The starting design was a 113-residue nanobody modelled against a RidA family protein from unclassified Actinomycetota. It sat on a largely helical face of the target, using all three CDR loops and a little of its framework. Nothing here was measured in an experiment: structures and binding effects alike are computational predictions.

Target sequence: MDRRSIRSILAPPPPAAASPGISAGPFVFVSAQLPVDRHGELVGATAAEQAAGALDNLAHQLRSAGLSLDDVVSLEIHLVDQADTAAVDSVLESRFTRPYPAVTLSGVPWVPGAARLQVAAVAQRY

Starting nanobody: DVQLVESGGGLVQPGGSLRLSCAASESIFPYSMVAWYRQGPGEQRELVAVIASSGSTAYADSVKGRFTISRDNAKNMVYLLMSNLRPEDTAVYYCNRDDTRPWGQGTQVTVSS

Numbering runs sequentially along each chain, rather than by an antibody scheme. In CDR1, Tyr31 lay against target Ala48, Glu49 and Ala52, and Met33 against target Asp56 and His60. In CDR2, Ser53 hydrogen-bonded to target Asp56. CDR3 supplied salt bridges, from Asp98 to target Arg95, Asp99 to target Arg63, and Arg101 to target Asp70 and Asp71. Framework Tyr37 also hydrogen-bonded to target Arg63. Each step altered the running best, initially this design.

The first step, Ala52→Leu + Ala58→Asp in CDR2, was predicted to bind worse. The alanines had grazed target Asp56 and rested on target Leu10, respectively, but the variant could not be placed reliably. A greasy group beside an acid, or a charge beside a leucine, could have been responsible.

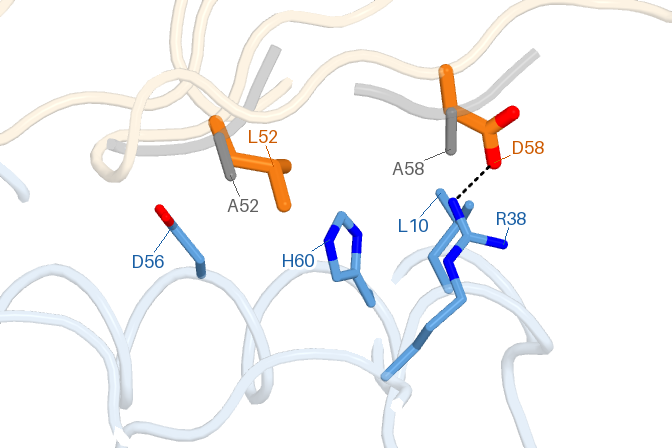
Ala52→Leu and Ala58→Asp near target Leu10, Arg38, Asp56 and His60, with old side chains gray, new ones orange and target residues blue. The close-ups each come from a single predicted structure, whose polar contacts are dashed; only those that persist from model to model count as bonds in the text.

Ser32→Trp + Ala58→Asn + Thr100→His had a large positive predicted effect and became the running best. Ser32 had only brushed target Arg95, whereas tryptophan hydrogen-bonded to target Ser94. Asn58 kept the contact with target Leu10 and added a hydrogen bond to target Arg38. Thr100 had simply leaned on target Asp70; histidine hydrogen-bonded to it and to the target's Arg95 backbone, while packing against target Leu69 and Thr97. All three added polar contacts, so this step alone could not apportion the credit.

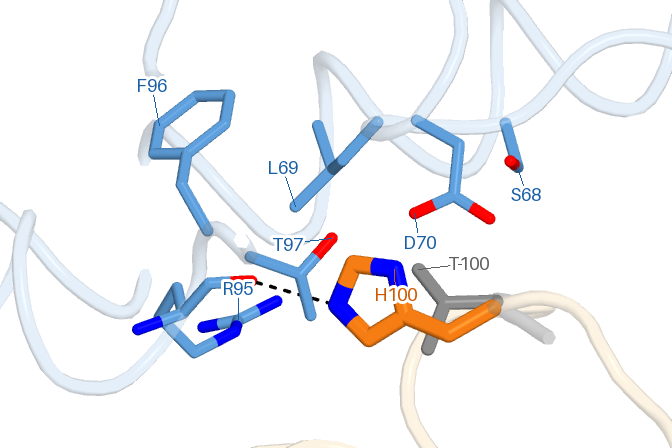
Thr100→His among target Leu69, Asp70, Arg95 and Thr97.

His100→Tyr, in CDR3, was far inferior by the score. Tyrosine preserved the packing and the bond to the target's Arg95 backbone, but not the hydrogen bond to target Asp70, which also lost its bond to the backbone of binder Arg101. Binder Arg97 gained a bond to the target's Arg95 backbone, evidently without compensating. Histidine's compact ring probably placed a donor where the longer tyrosine could not.

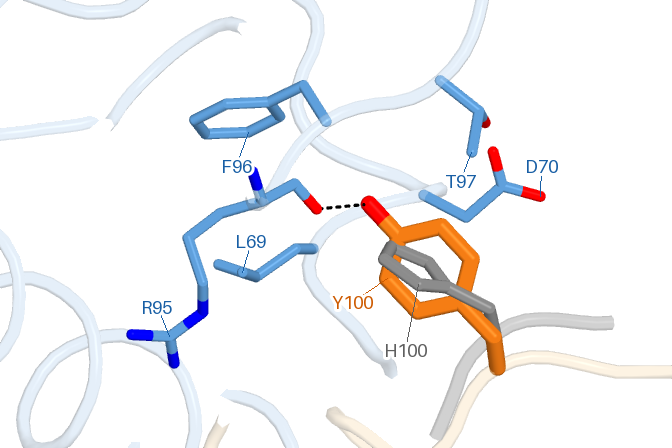
His100→Tyr beside target Asp70, Arg95 and Thr97.

With Phe29→Leu + Trp32→Ser in CDR1, predicted binding was essentially unchanged, and the running best stayed. Neither residue at position 29 touched the target consistently. Serine gave up the bonds to target Ser94, and binder Tyr31 lost a contact with target Val91. Unless the leucine masked a loss, tryptophan had contributed little to the earlier gain.

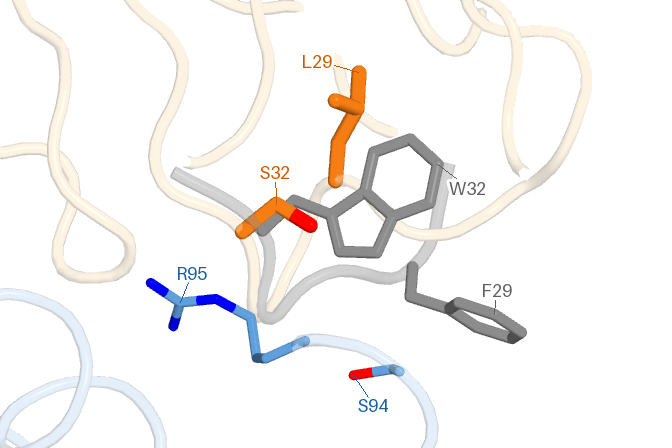
Trp32→Ser and Phe29→Leu, with target Ser94 and Arg95.

Asp98→Ile + Asp99→Gly + Arg101→Tyr was expected to reduce affinity sharply, and no dependable binding arrangement emerged. The original CDR3 residues had paired with target Arg95, Arg63 and Asp71, respectively. Removing all three charges probably left this charged surface without partners.

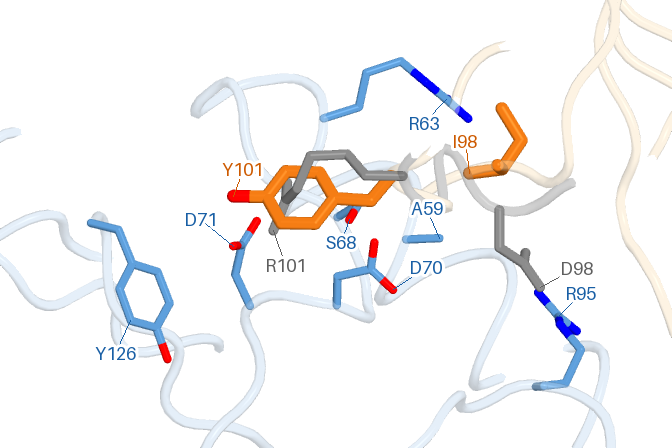
Asp98→Ile and Arg101→Tyr overlaid on the earlier design's pose, near target Arg63, Asp70, Asp71 and Arg95.

For Tyr31→Phe + His100→Asn + Arg101→Gly, the predicted effect was strongly negative, with the binder's position uncertain. The substitutions removed a hydroxyl from the CDR1 ring, the histidine bonded to target Asp70, and the arginine paired with target Asp71. Weakening CDR3's hold on those acids was a plausible cause, although the phenylalanine could not be judged separately.

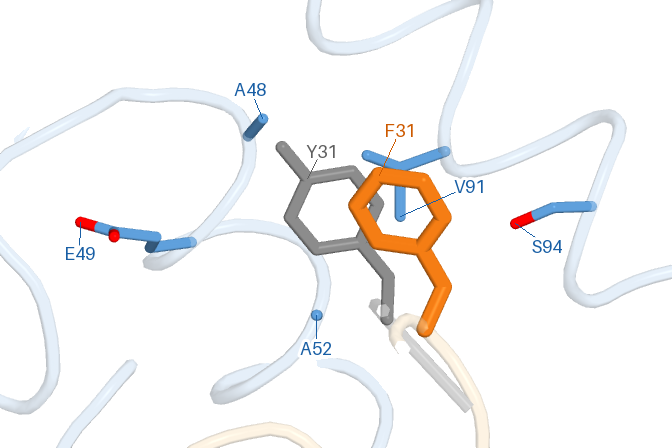
Tyr31→Phe with target Ala48, Glu49, Ala52 and Val91.

Phe29→Leu + Ala52→Asn was predicted to bind better and was carried forward. Leu29 again made no lasting contact. Where alanine had hardly reached target Asp56, asparagine hydrogen-bonded to target His60, making this small amide the likelier contributor. The gain came even though binder Asn58 lost its bond to target Arg38.

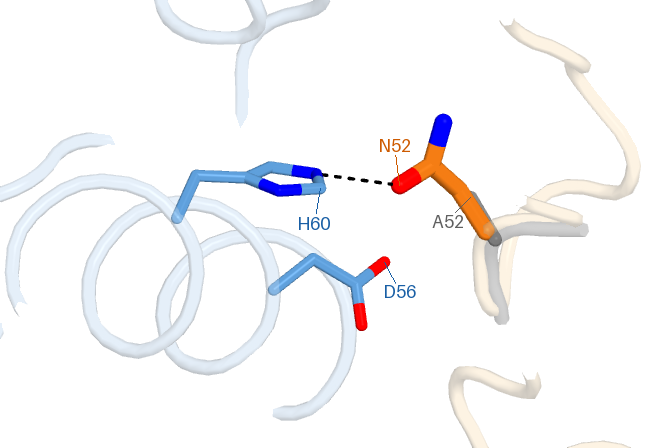
Ala52→Asn beside target Asp56 and His60.

Next came Tyr31→Val + Ser53→Tyr + Ser54→Tyr, which was much inferior by the score and had no trustworthy placement. Tyr31 had covered the target helix around Ala48, Ser53 had bonded to target Asp56, and Ser54 had touched target Val43. Shrinking the first while enlarging both serines may have spoiled the fit in both loops.

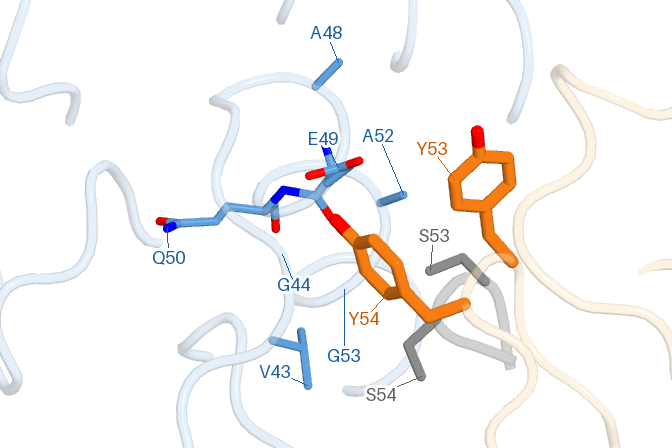
Ser53→Tyr and Ser54→Tyr superimposed on the earlier design's pose, near target Val43, Glu49, Ala52 and Gly53.

Trp32→Ser + Asn52→Phe was predicted to bind far worse, and its pose was unresolved. Trp32 had been only skimming target Ser94 and Arg95, and its removal had seemed harmless before. Suspicion therefore fell on phenylalanine, which could not reproduce the asparagine's hydrogen bond to target His60. Like leucine earlier, it put hydrophobic bulk at a polar spot.

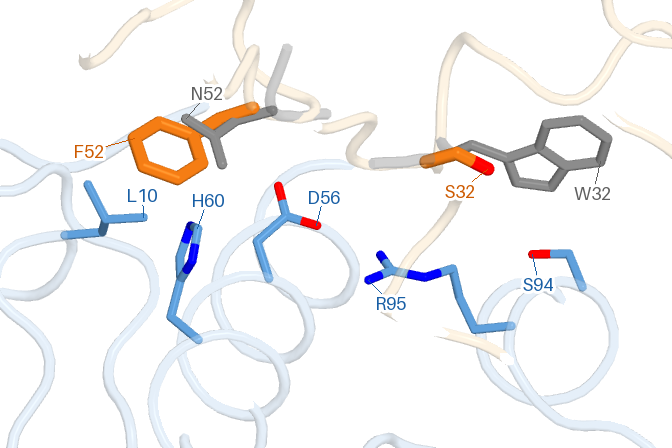
Asn52→Phe and Trp32→Ser, with target Asp56, His60, Ser94 and Arg95.

Pro30→Lys, in CDR1, was expected to enhance affinity and gave a new running best. Neither residue held a persistent target contact. Elsewhere, binder Arg97 switched its hydrogen bond from the target's Ser94 backbone to that of Arg95, while binder Asp99 and His100 each lost a bond to the target backbone. These contacts did not explain the gain; a freer loop or attraction toward target Glu49 remained conjecture.

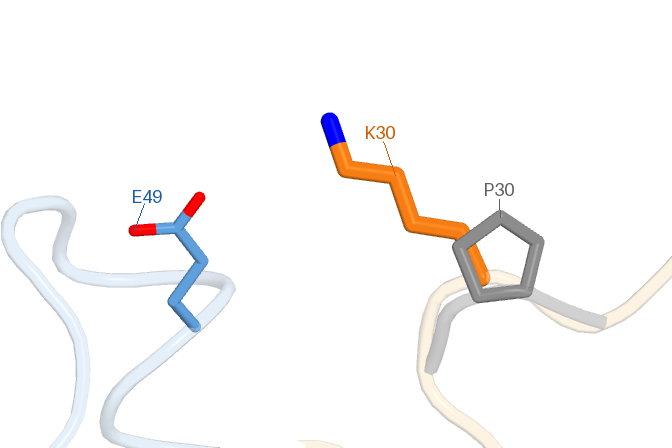
Pro30→Lys with target Glu49.

The predicted effect of Arg97→Tyr, in CDR3, was negative. Arginine had donated a hydrogen bond to the target's Arg95 backbone, whereas tyrosine found no regular partner. Binder His100 regained its bond to that backbone and Met33 picked up target Ala59, but these apparently did not replace the long, flexible donor.

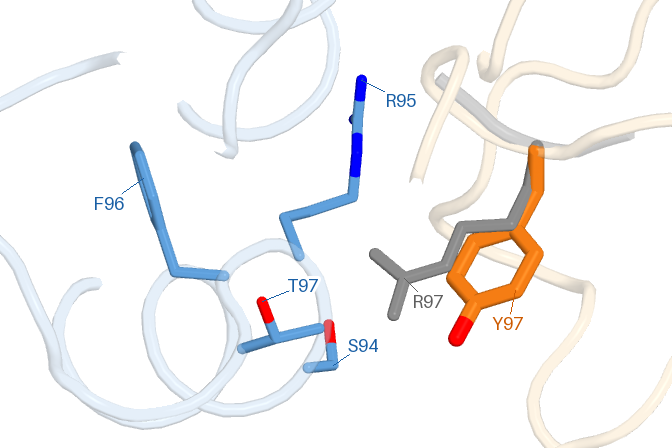
Arg97→Tyr near target Ser94, Arg95, Phe96 and Thr97.

Val50→Ile + Ser53→Leu + Asp98→Leu was expected to reduce affinity greatly, and no convincing complex was modelled. Val50, in CDR2, had rested against target His60. The leucines could supply neither the serine's side-chain bond to target Asp56 nor the aspartate's salt bridge to target Arg95, making them the likelier culprits.

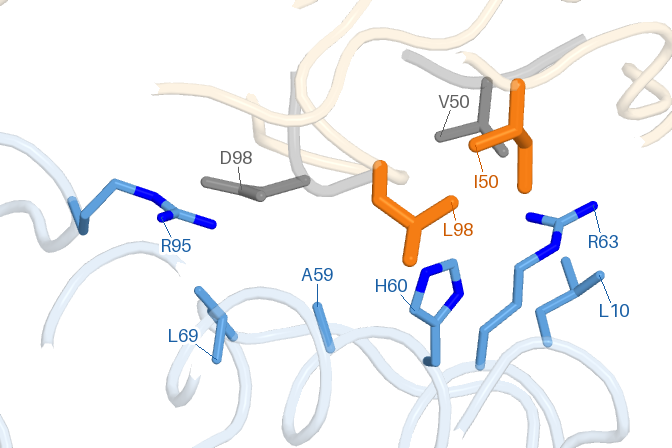
Asp98→Leu and Val50→Ile, with target His60, Arg63, Leu69 and Arg95.

By the score, Tyr31→Ile + Asp98→Glu was markedly inferior. Isoleucine kept the backbone bond to target Arg95 and the contact with target Ala52, but lost target Ala48, Glu49 and Val91. Glutamate retained the charge yet lost the salt bridge to target Arg95, merely grazing target Ser68. Binder Trp32 and His100 also shed contacts. Shape and reach seemed to matter, though the two substitutions could not be separated.

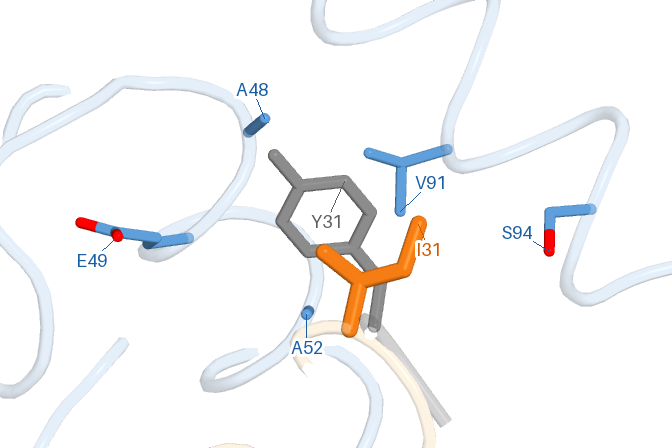
Tyr31→Ile against target Ala48, Glu49, Ala52 and Val91.

Tyr31→Trp + Asn58→Lys + Asp99→Trp was predicted to bind much worse. Trp31 kept most of the tyrosine's packing, trading target Ala52 for Ser94. Lys58 still touched target Leu10 but brought a positive charge close to target Arg38. Trp99 lay against target Arg63 without the aspartate's salt bridge. Electrostatics offered the simplest reading: a repulsion had been added and an attraction removed.

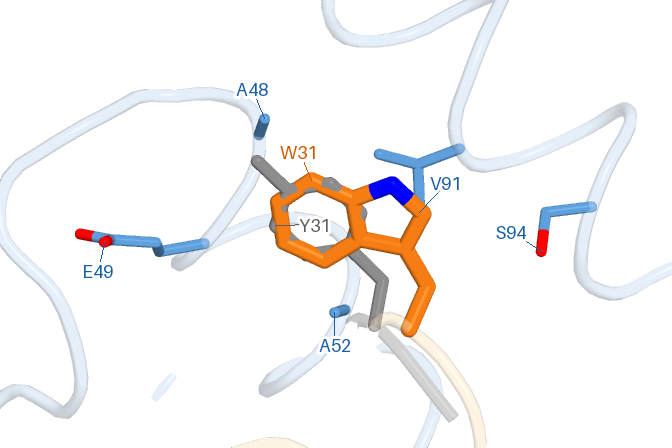
Tyr31→Trp with target Ala48, Glu49, Val91 and Ser94.

On its own, Ser53→Phe had a strongly negative predicted effect. The ring added contacts with target Val43, Gly44, Glu49 and Gly53, and the backbone bond to target Asp56 survived, but the side-chain bond to that acid disappeared. Extra packing apparently could not replace a small, well-placed hydroxyl, consistent with the earlier variants carrying tyrosine or leucine here.

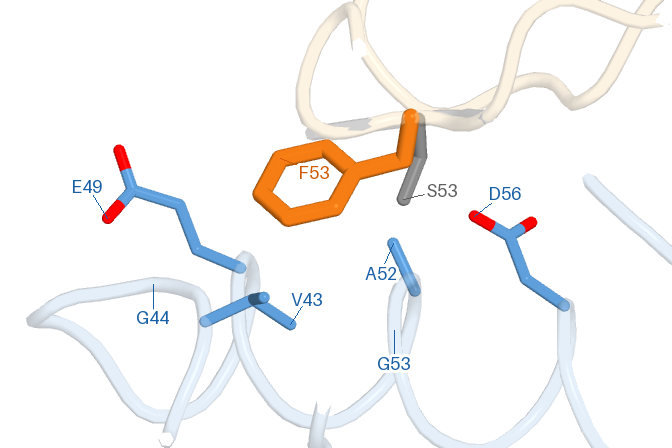
Ser53→Phe among target Val43, Glu49, Gly53 and Asp56.

Val50→Ile alone left predicted binding about the same and was not kept. Both side chains rested on target His60, so the extra carbon seemed tolerated. This strengthened the case against the two leucines that had accompanied it earlier.

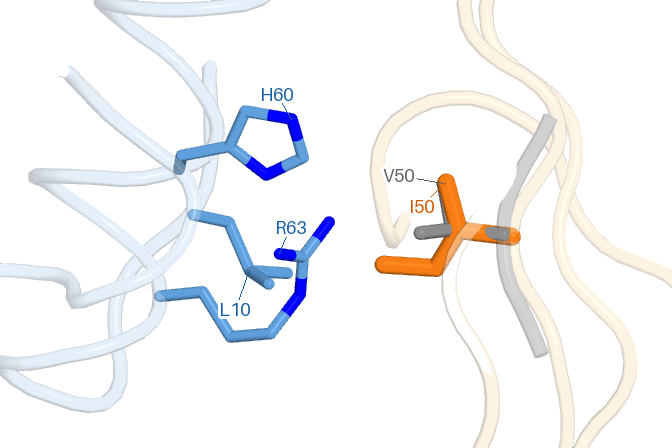
Val50→Ile with target Leu10, His60 and Arg63.

Ser54→Gly + Arg97→Thr was expected to reduce affinity substantially. Glycine lost the serine's contact with target Val43 and only brushed target Asp56. Threonine, like tyrosine before it, did not maintain the bond to the target's Arg95 backbone. Binder His100 also lost target Thr97, and Arg101 its backbone bond to target Asp70, suggesting that the disturbance spread along CDR3.

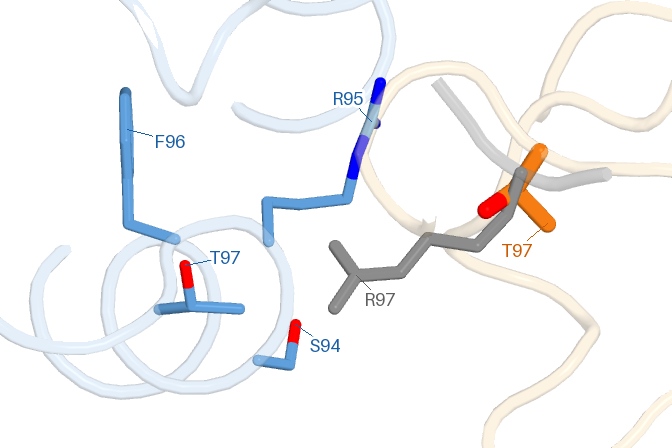
Arg97→Thr near target Ser94, Arg95 and Thr97.

The best design overall carried Phe29→Leu + Pro30→Lys + Ser32→Trp + Ala52→Asn + Ala58→Asn + Thr100→His. It was predicted to bind far better than the start, with a confidently modelled interface.

Final nanobody: DVQLVESGGGLVQPGGSLRLSCAASESILKYWMVAWYRQGPGEQRELVAVINSSGSTNYADSVKGRFTISRDNAKNMVYLLMSNLRPEDTAVYYCNRDDHRPWGQGTQVTVSS

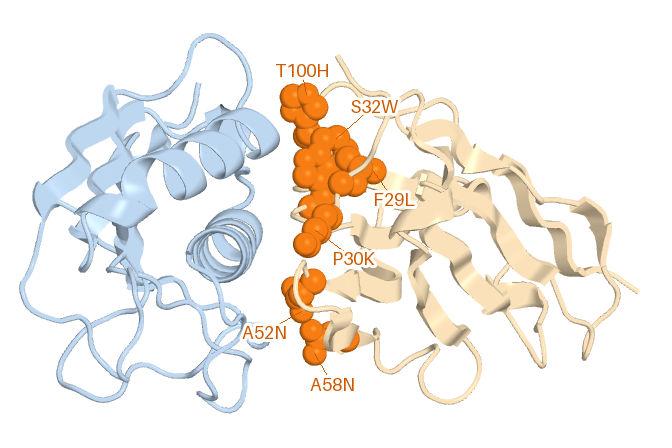
The whole final complex, with the target pale blue, the binder pale orange and side chains that differ from the start as orange spheres.

For this target, the predictions favored precisely placed polar groups over added bulk. In CDR3, that meant Arg97 reaching the target's Arg95 backbone, Asp98 and Asp99 facing target Arg95 and Arg63, and His100 and Arg101 engaging target Asp70 and Asp71. In CDR2, they favored small hydrogen-bonding side chains, with Asn52 at target His60 and Ser53 at target Asp56, alongside Ser54 and a neutral Asn58. In CDR1, they favored Tyr31 across the target helix, although it was never changed alone, and lysine over proline at position 30. Positions 29, 32 and 50 appeared more forgiving. The predictions argued against large hydrophobic residues at binder positions 52 and 53, tyrosine at 97 or 100, and combinations that removed CDR3's charges or put a positive charge beside target Arg38.